# Fitting a minibinder to a FadR family regulator

How does a small protein grip a surface that mixes small nonpolar residues with long charged ones? The site on this DNA-binding FadR family transcriptional regulator from Streptomycetaceae is mostly helical, with glycine, alanine, valine and leucine lying among glutamates, an arginine and a loop aspartate. A binder must cover the nonpolar patches without stranding the charges away from water.

The target sequence: MQQLGQMIVAGELGAERPLVPEEIGQRFEVSRTVVRESLRVLEAKGLVSARPNVGTRVRPVGDWNLLDPDIIEWRACGPQREDQRRELFELRWAFEPLAARLAAGHGREDVQQRMVDMVEIMGQAVAHHDAITYARADAELHALLLHAGGNRMLEHLAVIVASALHVSGGQVTGCDRPSEAALGLHARVVEALGAGDGTAAEAAMRALLTVHPEAEHMVPAPREH

The starting binder, a 63-residue design with two helices: MYDTEEYVRRLKEAMKLNKDYKEELRRLYESGEGGLTKEDIRRMYREFVNEVWEELDEWMRSQ

Predicted complex (target, then binder):
């Protein structure tokens, strides 16, 4: 199922012709039953449609469940990875500052303490040049933030953001070291939450996202007149 | 700029100061001393946190 989904998302299979279950079974050396189950799963994710007497066809990208963790992972491995990275950042830009403001209003002390722990781990990772540990703690902190806001829909988005950060963090580049500014801004978000200061929390999260390279097109350039 | 280890050390100290002060304020509120409201405690903590961050920012600018 994973390899089939990857090929469909990459446009390597089913782009021009219906999927033929027998050919799939021969290609992947699996039974007819396994193929049918795989296609049923992919249909549930919006990747394919099965119609009587038409066969199984790959749906347009606009119909895909793009927030499905499997589809996020498959897009990260193929030609759509840069588009997805931009799209996910634009979502974070829209949601995470609001999530920080809401979290400050809910005063979830247990969640706030876990976020403090993540910042401490990130600080040690900066001191030891440990990019992997930093990225994992960063992802956990952002997921905790989305859980803390008291909005069930944002809590569901936490899984999606965690998936997106894990696919990026699981490929260690070694070229991007965490900046001290980013570490400090993470700490400011967490401390503003502890103080119940929604305005400061929102501003700190916006500032954190703004230092990200993907933010270049989200913030108007300063006027120079 | 400056020593990354010194920055991380100062950041950790700032977060510890904020944590210790939050605990001190909780005890003060529970004691009932001074008739402080929960809003007073939040304001006092917020002002303290802002001051701690400003000191760190000033140190960074002096480097």
């Amino acid at each position: 199922m994973q390899q089939l989904g990857q090929m469909i998302v990459a446009g390597e299979l089913g782009a021009e012709r219906p999927l033929v279950p027998e050919e799939i079974g021969q290609r992947f050396e699996v039974s007819r039953t396994v193929v049918r189950e795989s296609l049923r799963v992919l249909e549930a994710k919006g990747l394919v449609s099965a119609r009587p007497n038409v066969g199984t066809r790959v749906r347009p990208v606009g119909d895909w469940n793009l927030l499905d963790p499997d589809i996020i992972e498959w897009r990260a491995c193929g030609p759509q990875r840069e588009d997805q990275r931009r799209e996910l950042f634009e979502l974070r830009w829209a949601f995470e500052p609001l999530a920080a403001r809401l979290a400050a209003g809910h005063g979830r002390e247990d969640v706030q303490q876990r976020m403090v722990d993540m910042v401490e781990i990130m600080g040690q990772a900066v001191a030891h040049h440990d990019a992997i540990t930093y990225a994992r703690a960063d992802a956990e902190l952002h997921a905790l933030l989305l859980h803390a806001g008291g909005n069930r829909m944002l809590e569901h988005l936490a899984v999606i953001v965690a998936s997106a950060l894990h696919v990026s963090g699981g490929q260690v580049t070694g070229c991007d070291r965490p900046s001290e500014a980013a570490l400090g801004l993470h700490a400011r978000v967490v401390e503003a939450l502890g103080a119940g200061d929604g305005t400061a929390a929102e501003a700190a999260m916006r500032a954190l996202l703004t230092v990200h390279p993907e933010a270049e097109h989200m913030v108007p350039a300063p006027r120079e007149h | 700029m400056y020593d990354t280890e010194e920055y991380v050390r100062r950041l950790k100290e700032a977060m510890k100061l904020n944590k210790d002060y939050k605990e001190e304020l909780r005890r003060l509120y529970e004691s009932g001393e001074g008739g402080l409201t929960k809003e007073d405690i939040r304001r006092m903590y917020r002002e303290f946190v802002n001051e701690v961050w400003e000191e760190l920012d000033e140190w960074m600018r002096s480097q």

Every structure and binding outcome here is computed, not measured. Each variant is built on the best design so far and compared with it.

## 1. Position 12

What does K12→S do in the binder's first helix? It is favored by the calculation and carried forward. The starting design has no reliable placement on the target, whereas this variant settles into one. S12 itself has no lasting contact, so the interface does not explain the gain.

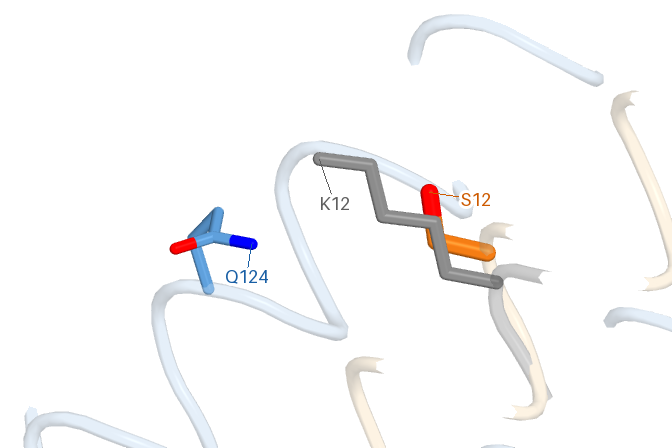
K12→S near target Q124, with the old side chain in gray, the new one in orange and the target in blue. Here and below, any dashes link polar atoms that lie close in one sampled model; the description keeps to bonds found in a majority of the models.

## 2. Position 51

What about a charge reversal in the second helix, E51→K? It is expected to help, and it stays. Neither side chain steadily touches the target, but binder R46 gains a hydrogen bond to the backbone of target G196. A positive charge may suit this rather acidic site even from a distance.

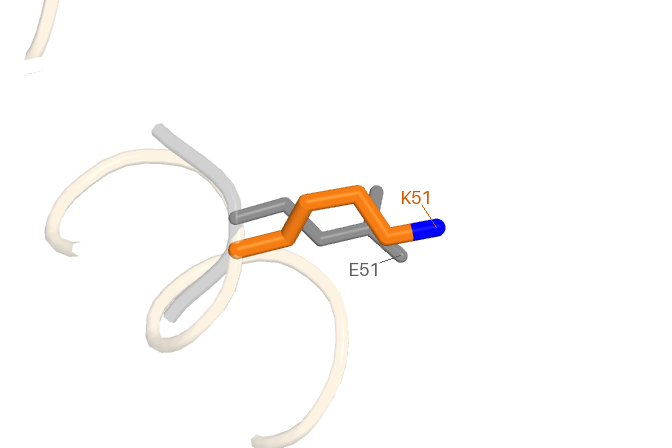
E51→K, with no target residue close enough to draw.

## 3. Position 18

How does N18→T fare in the first helix? The variant is a poorer predicted binder and is dropped. Asparagine rests against target E191; threonine does too, and adds a hydrogen bond. The contacts give no reason for the loss, though threonine's branched side chain is often awkward in a helix.

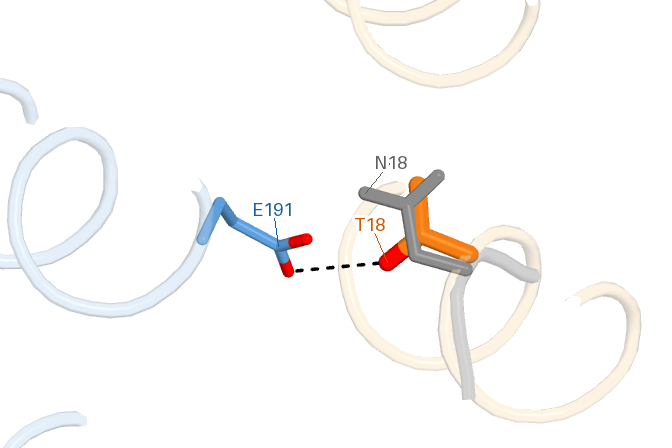
N18→T beside target E191.

## 4. Positions 15 and 46

What follows from M15→L/R46→T, a swap in each helix? The pair is strongly disfavored by the calculation and set aside. M15 lies against target V116 and V119, while leucine meets V119 and E191. R46 hydrogen-bonds to the backbone of target A195 and G196 and leans on D197, while threonine only grazes A195. That lost reach is a plausible cause, but this variant cannot separate the swaps.

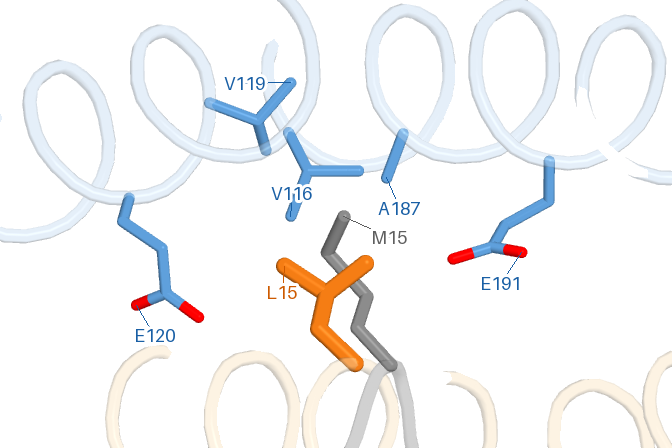
M15→L among target V116, V119, E120, A187 and E191.

## 5. Positions 2 and 56

And Y2→P/L56→F, in the opening loop and the second helix? This variant is superior by the score and becomes the best design so far. Proline gives up tyrosine's hydrogen bond to target E180 and merely brushes that residue. Phenylalanine just reaches target R188, where leucine had no stable contact.

Elsewhere, binder L11 gains contact with target G184, while binder T4 loses its packing on E180, and Y45 and R46 lose hydrogen bonds to E191 and the A195 backbone. A closer nonpolar fit may outweigh those losses, though neither swap can take the credit alone.

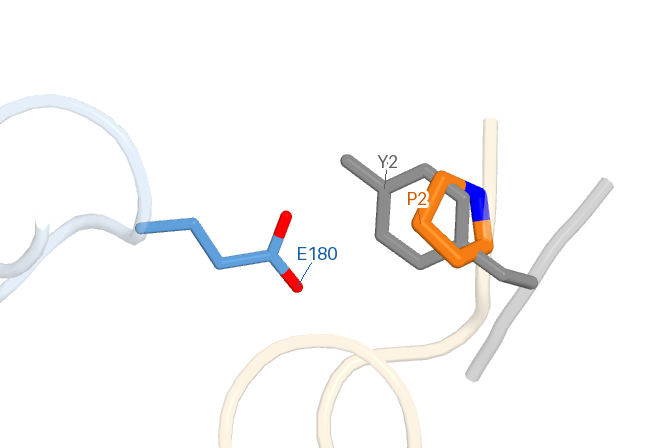
Y2→P beside target E180.

## 6. Position 53

What happens with W53→D in the second helix? It is expected to hurt and is not kept. Tryptophan spreads over target A187, R188 and E191; aspartate touches only R188, forming a salt bridge. Binder L11 also loses target G184, and binder K22 its salt bridge to target E109. A small charged group apparently cannot replace the coverage of a broad ring.

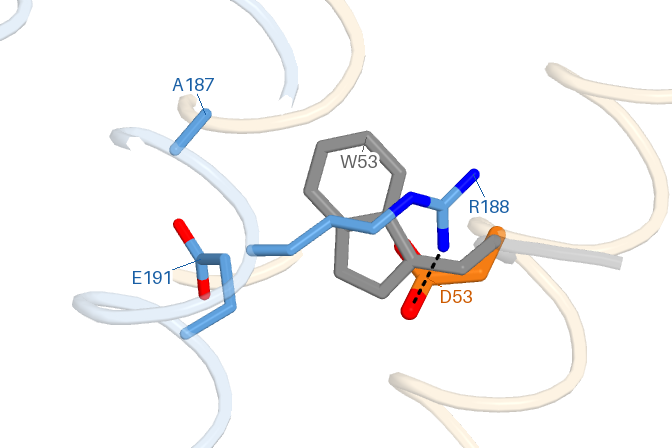
W53→D with target A187, R188 and E191.

## 7. Positions 11 and 57

Where does L11→F/D57→S lead? To a far poorer predicted binder, which is discarded. In the best design so far, L11 in the first helix nestles against target L183, G184 and A187, and D57 in the second pairs with target R188. The variant has no dependable placement at all. Either crowding by the ring or loss of the salt bridge could be responsible.

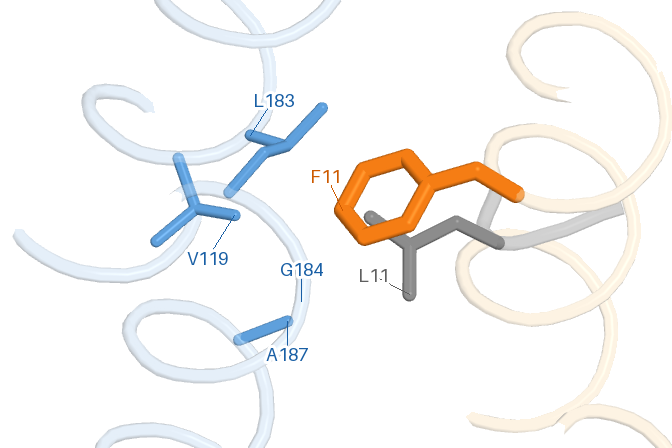
L11→F among target V119, L183, G184 and A187.

## 8. Position 46

What does R46→T do by itself? It is markedly inferior by the score, so arginine stays. R46 hydrogen-bonds to the target's G196 backbone and lies against D197 in a salt bridge; threonine scarcely reaches A195. Binder M15 also shifts from target E191 to A187. This position seems to need length and probably positive charge, and this swap alone could account for the setback in variant 4.

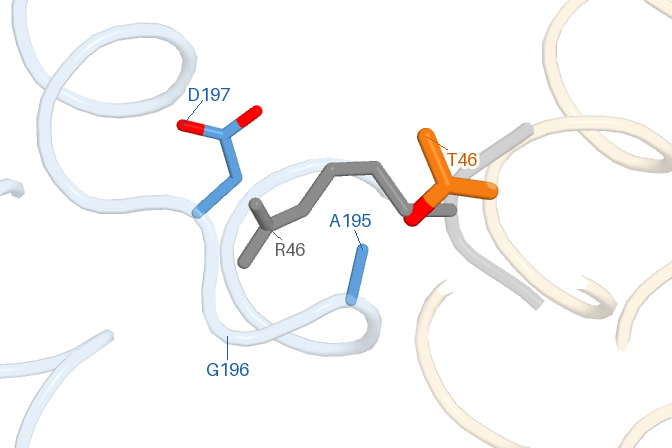
R46→T near target A195, G196 and D197.

## 9. Positions 46 and 50

How about R46→S/N50→G, both in the second helix? The calculation disfavors the pair, and it is left behind. Serine keeps none of arginine's contacts with target G196 and D197, and position 50 has no steady partner either way. Binder Y45 regains its hydrogen bond to target E191, evidently without compensating. The short side chain at 46 is again a suspect, though glycine may also loosen the helix.

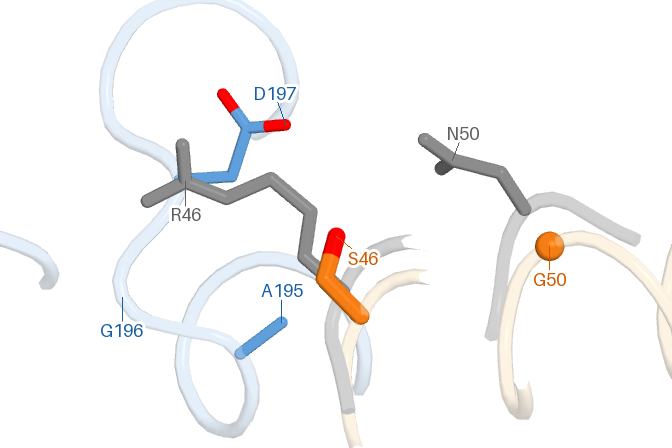
R46→S/N50→G near target A195, G196 and D197.

## 10. Positions 46 and 57

What comes of R46→K/D57→E, which preserves both charges? The variant is a better predicted binder, and both swaps are carried forward. Lysine still lies against target D197, though without arginine's salt bridge or its hydrogen bond to G196. Glutamate drops aspartate's salt bridge to target R188.

The second helix's contacts rearrange: V49 now meets target E191 and A195, and N50 hydrogen-bonds to R188, while Y45 leaves G194 and W53 leaves A187 and E191. The gain may come from this new seating, and it belongs to the pair. Neither salt bridge appears essential.

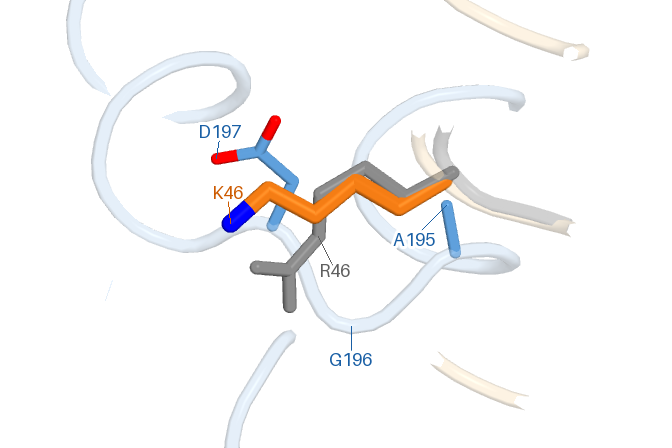
R46→K near target A195, G196 and D197.

## 11. Positions 11 and 19

What is the effect of L11→F/K19→N in the first helix? It is expected to hurt badly and is rejected. L11's fit against target L183, G184 and A187 disappears, along with any trustworthy placement of the binder. K19 had no regular contact to lose. Phenylalanine is common to this collapse and that of variant 7, suggesting that the ring is too bulky here, although it is never tested alone.

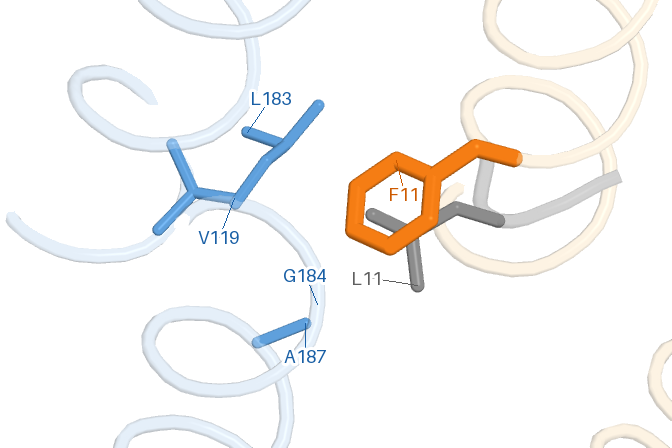
L11→F with target V119, L183, G184 and A187.

## 12. Positions 41 and 50

How does the second helix take I41→V/N50→R? The result is inferior by the score and is not retained. Position 41 has no persistent target contact with either residue. At 50, asparagine's hydrogen bond to target R188 gives way to arginine's salt bridge with D197. Binder E57 pairs with R188, and binder W53 moves off target G184 onto A187 and E191. The new salt bridges may come at the cost of a better seating.

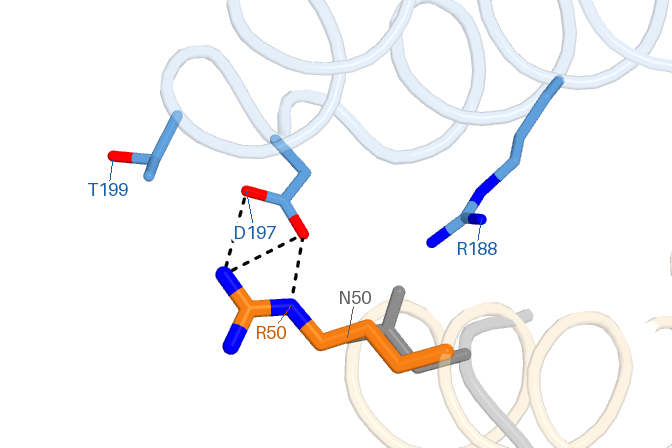
N50→R with target R188, D197 and T199.

## 13. Positions 7 and 11

What about Y7→L/L11→N, a turn apart in the first helix? The variant is a poorer predicted binder and goes no further. Y7 covers target E180 and L183 and hydrogen-bonds to the E180 backbone; leucine keeps only the packing on E180. Asparagine at 11 retains L183 but loses G184 and A187.

Binder M15 and W53 pick up target A187 and K46 picks up A195, but V49 loses A195, N50 loses R188 and W53 loses G184. Thinner nonpolar coverage probably matters, with each swap's share unknown.

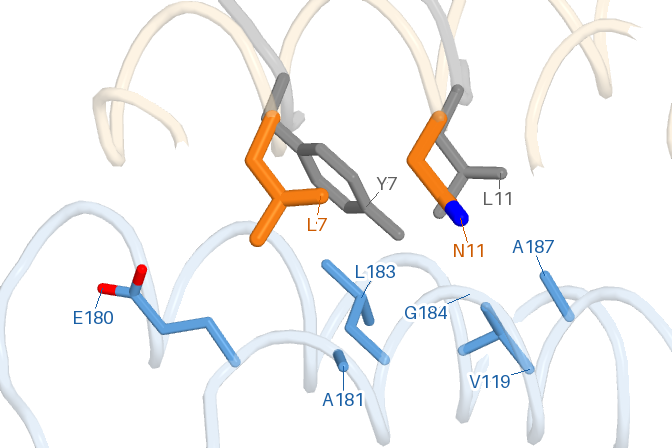
Y7→L/L11→N near target V119, E180, A181, L183, G184 and A187.

## 14. Position 51

What does the neutral side chain of K51→Q bring? It is disfavored by the calculation, so lysine remains. Neither residue holds on to the target, although binder N18 loses its packing on target E191. Lysine is now favored over both glutamate and glutamine, consistent with an indirect benefit of positive charge here.

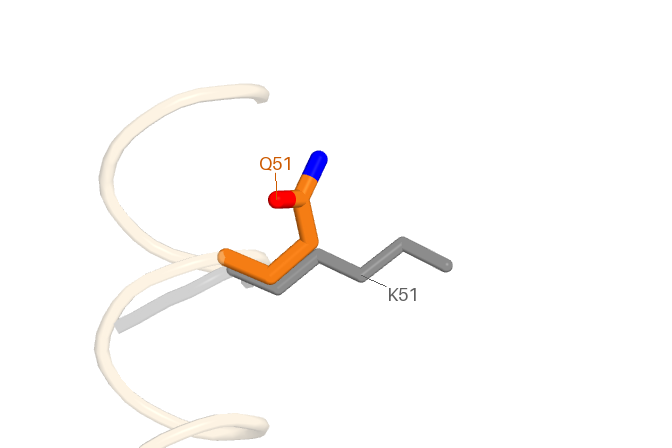
K51→Q, with no target residue within drawing range.

## 15. Positions 3 and 11

And D3→E/L11→I, in the opening loop and first helix? Predicted binding is about the same, and the best design so far stands. Glutamate loses aspartate's faint touch on target E180. Isoleucine keeps L183 and G184 but misses A187. Binder W53 leaves G184 for A187 and E191, hydrogen-bonding to the latter, while binder V49 loses A195. Position 11 seems to tolerate another aliphatic side chain of leucine's size.

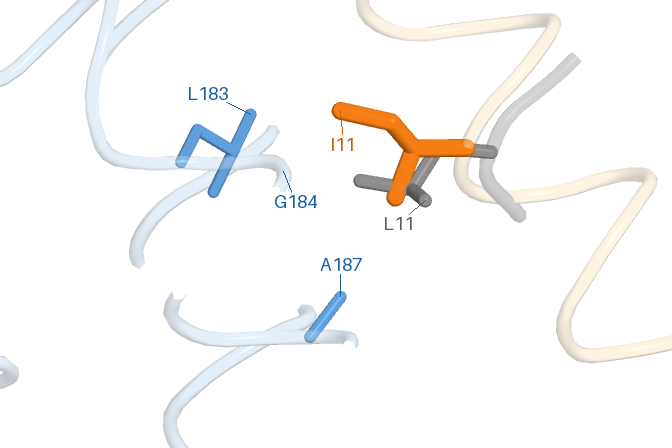
L11→I against target L183, G184 and A187.

## 16. Position 23

What does the charge reversal E23→K do in the first helix? The calculation is essentially indifferent, and the swap is not adopted. Neither side chain engages the target. Any benefit of added positive charge therefore seems to depend on where it sits.

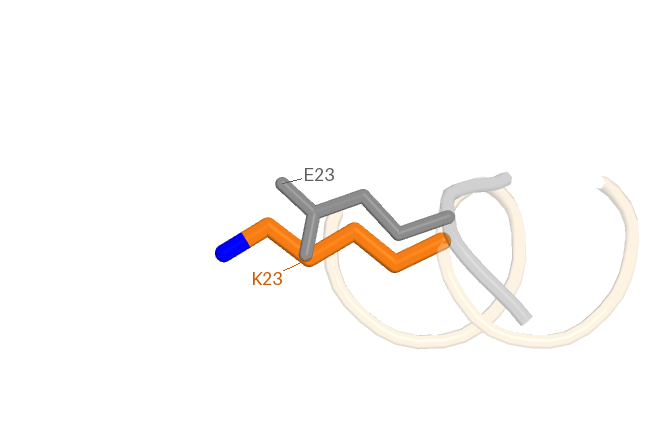
E23→K, with no target residue near enough to show.

## 17. Position 50

How does N50→R fare on its own? It is expected to hurt, so asparagine stays. As in variant 12, the hydrogen bond to target R188 is traded for a salt bridge with D197, binder E57 pairs with R188, and binder W53 shifts from G184 to A187 and E191. The loss thus needs no help from I41→V. Arginine may draw the helix into a less favorable position.

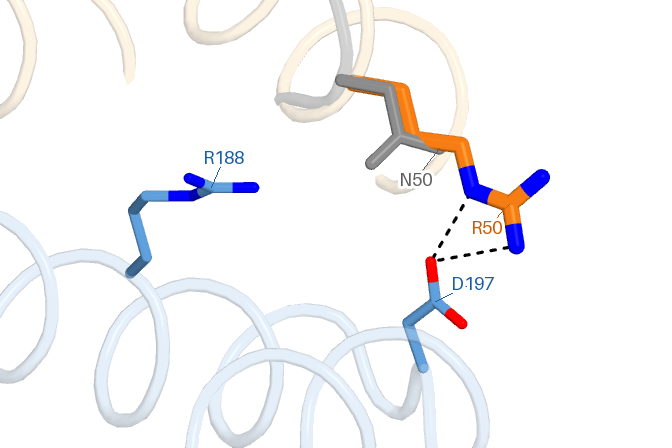
N50→R with target R188 and D197.

## What this target wants

The best design overall is variant 10, carrying Y2→P/K12→S/R46→K/E51→K/L56→F/D57→E. It is a far better predicted binder than the start, with a confidently modelled interface.

Its sequence: MPDTEEYVRRLSEAMKLNKDYKEELRRLYESGEGGLTKEDIRRMYKEFVNKVWEEFEEWMRSQ

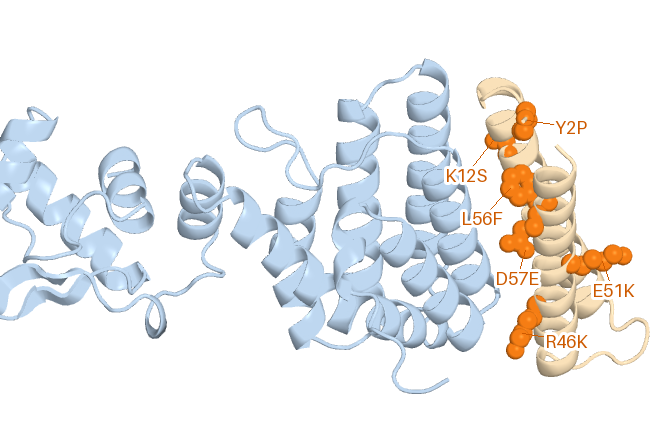
The final complex, with the target in pale blue, the binder in pale orange and side chains that differ from the start as orange spheres.

Along the binder's first helix, the predictions favor a medium-sized aliphatic residue at 11, against target L183, G184 and A187. Around it, Y7 covers target E180 and L183, and M15 covers V119 and E191; both are replaced only in paired swaps, so their individual needs are less certain. Asparagine is preferred to threonine at 18, where it hydrogen-bonds to target E191 in the final model. Untested supporting contacts come from binder T4 on target V126 and E180, V8 on G123, and K22 on E109.

Along the second helix, they favor a long, positive side chain at 46 beside target D197, asparagine at 50 for target R188, and a broad aromatic at 53 over G184 and R188. Binder Y45 and V49 add nonpolar cover at target A195. Away from direct contact, serine at 12 and lysine at 51 are preferred.

The predictions argue against short side chains at 46, arginine at 50, aspartate at 53 and, probably, a bulky ring or polar residue at 11. An extra hydrogen bond or salt bridge is no guarantee of better predicted binding, especially when it costs close packing on the target's small residues.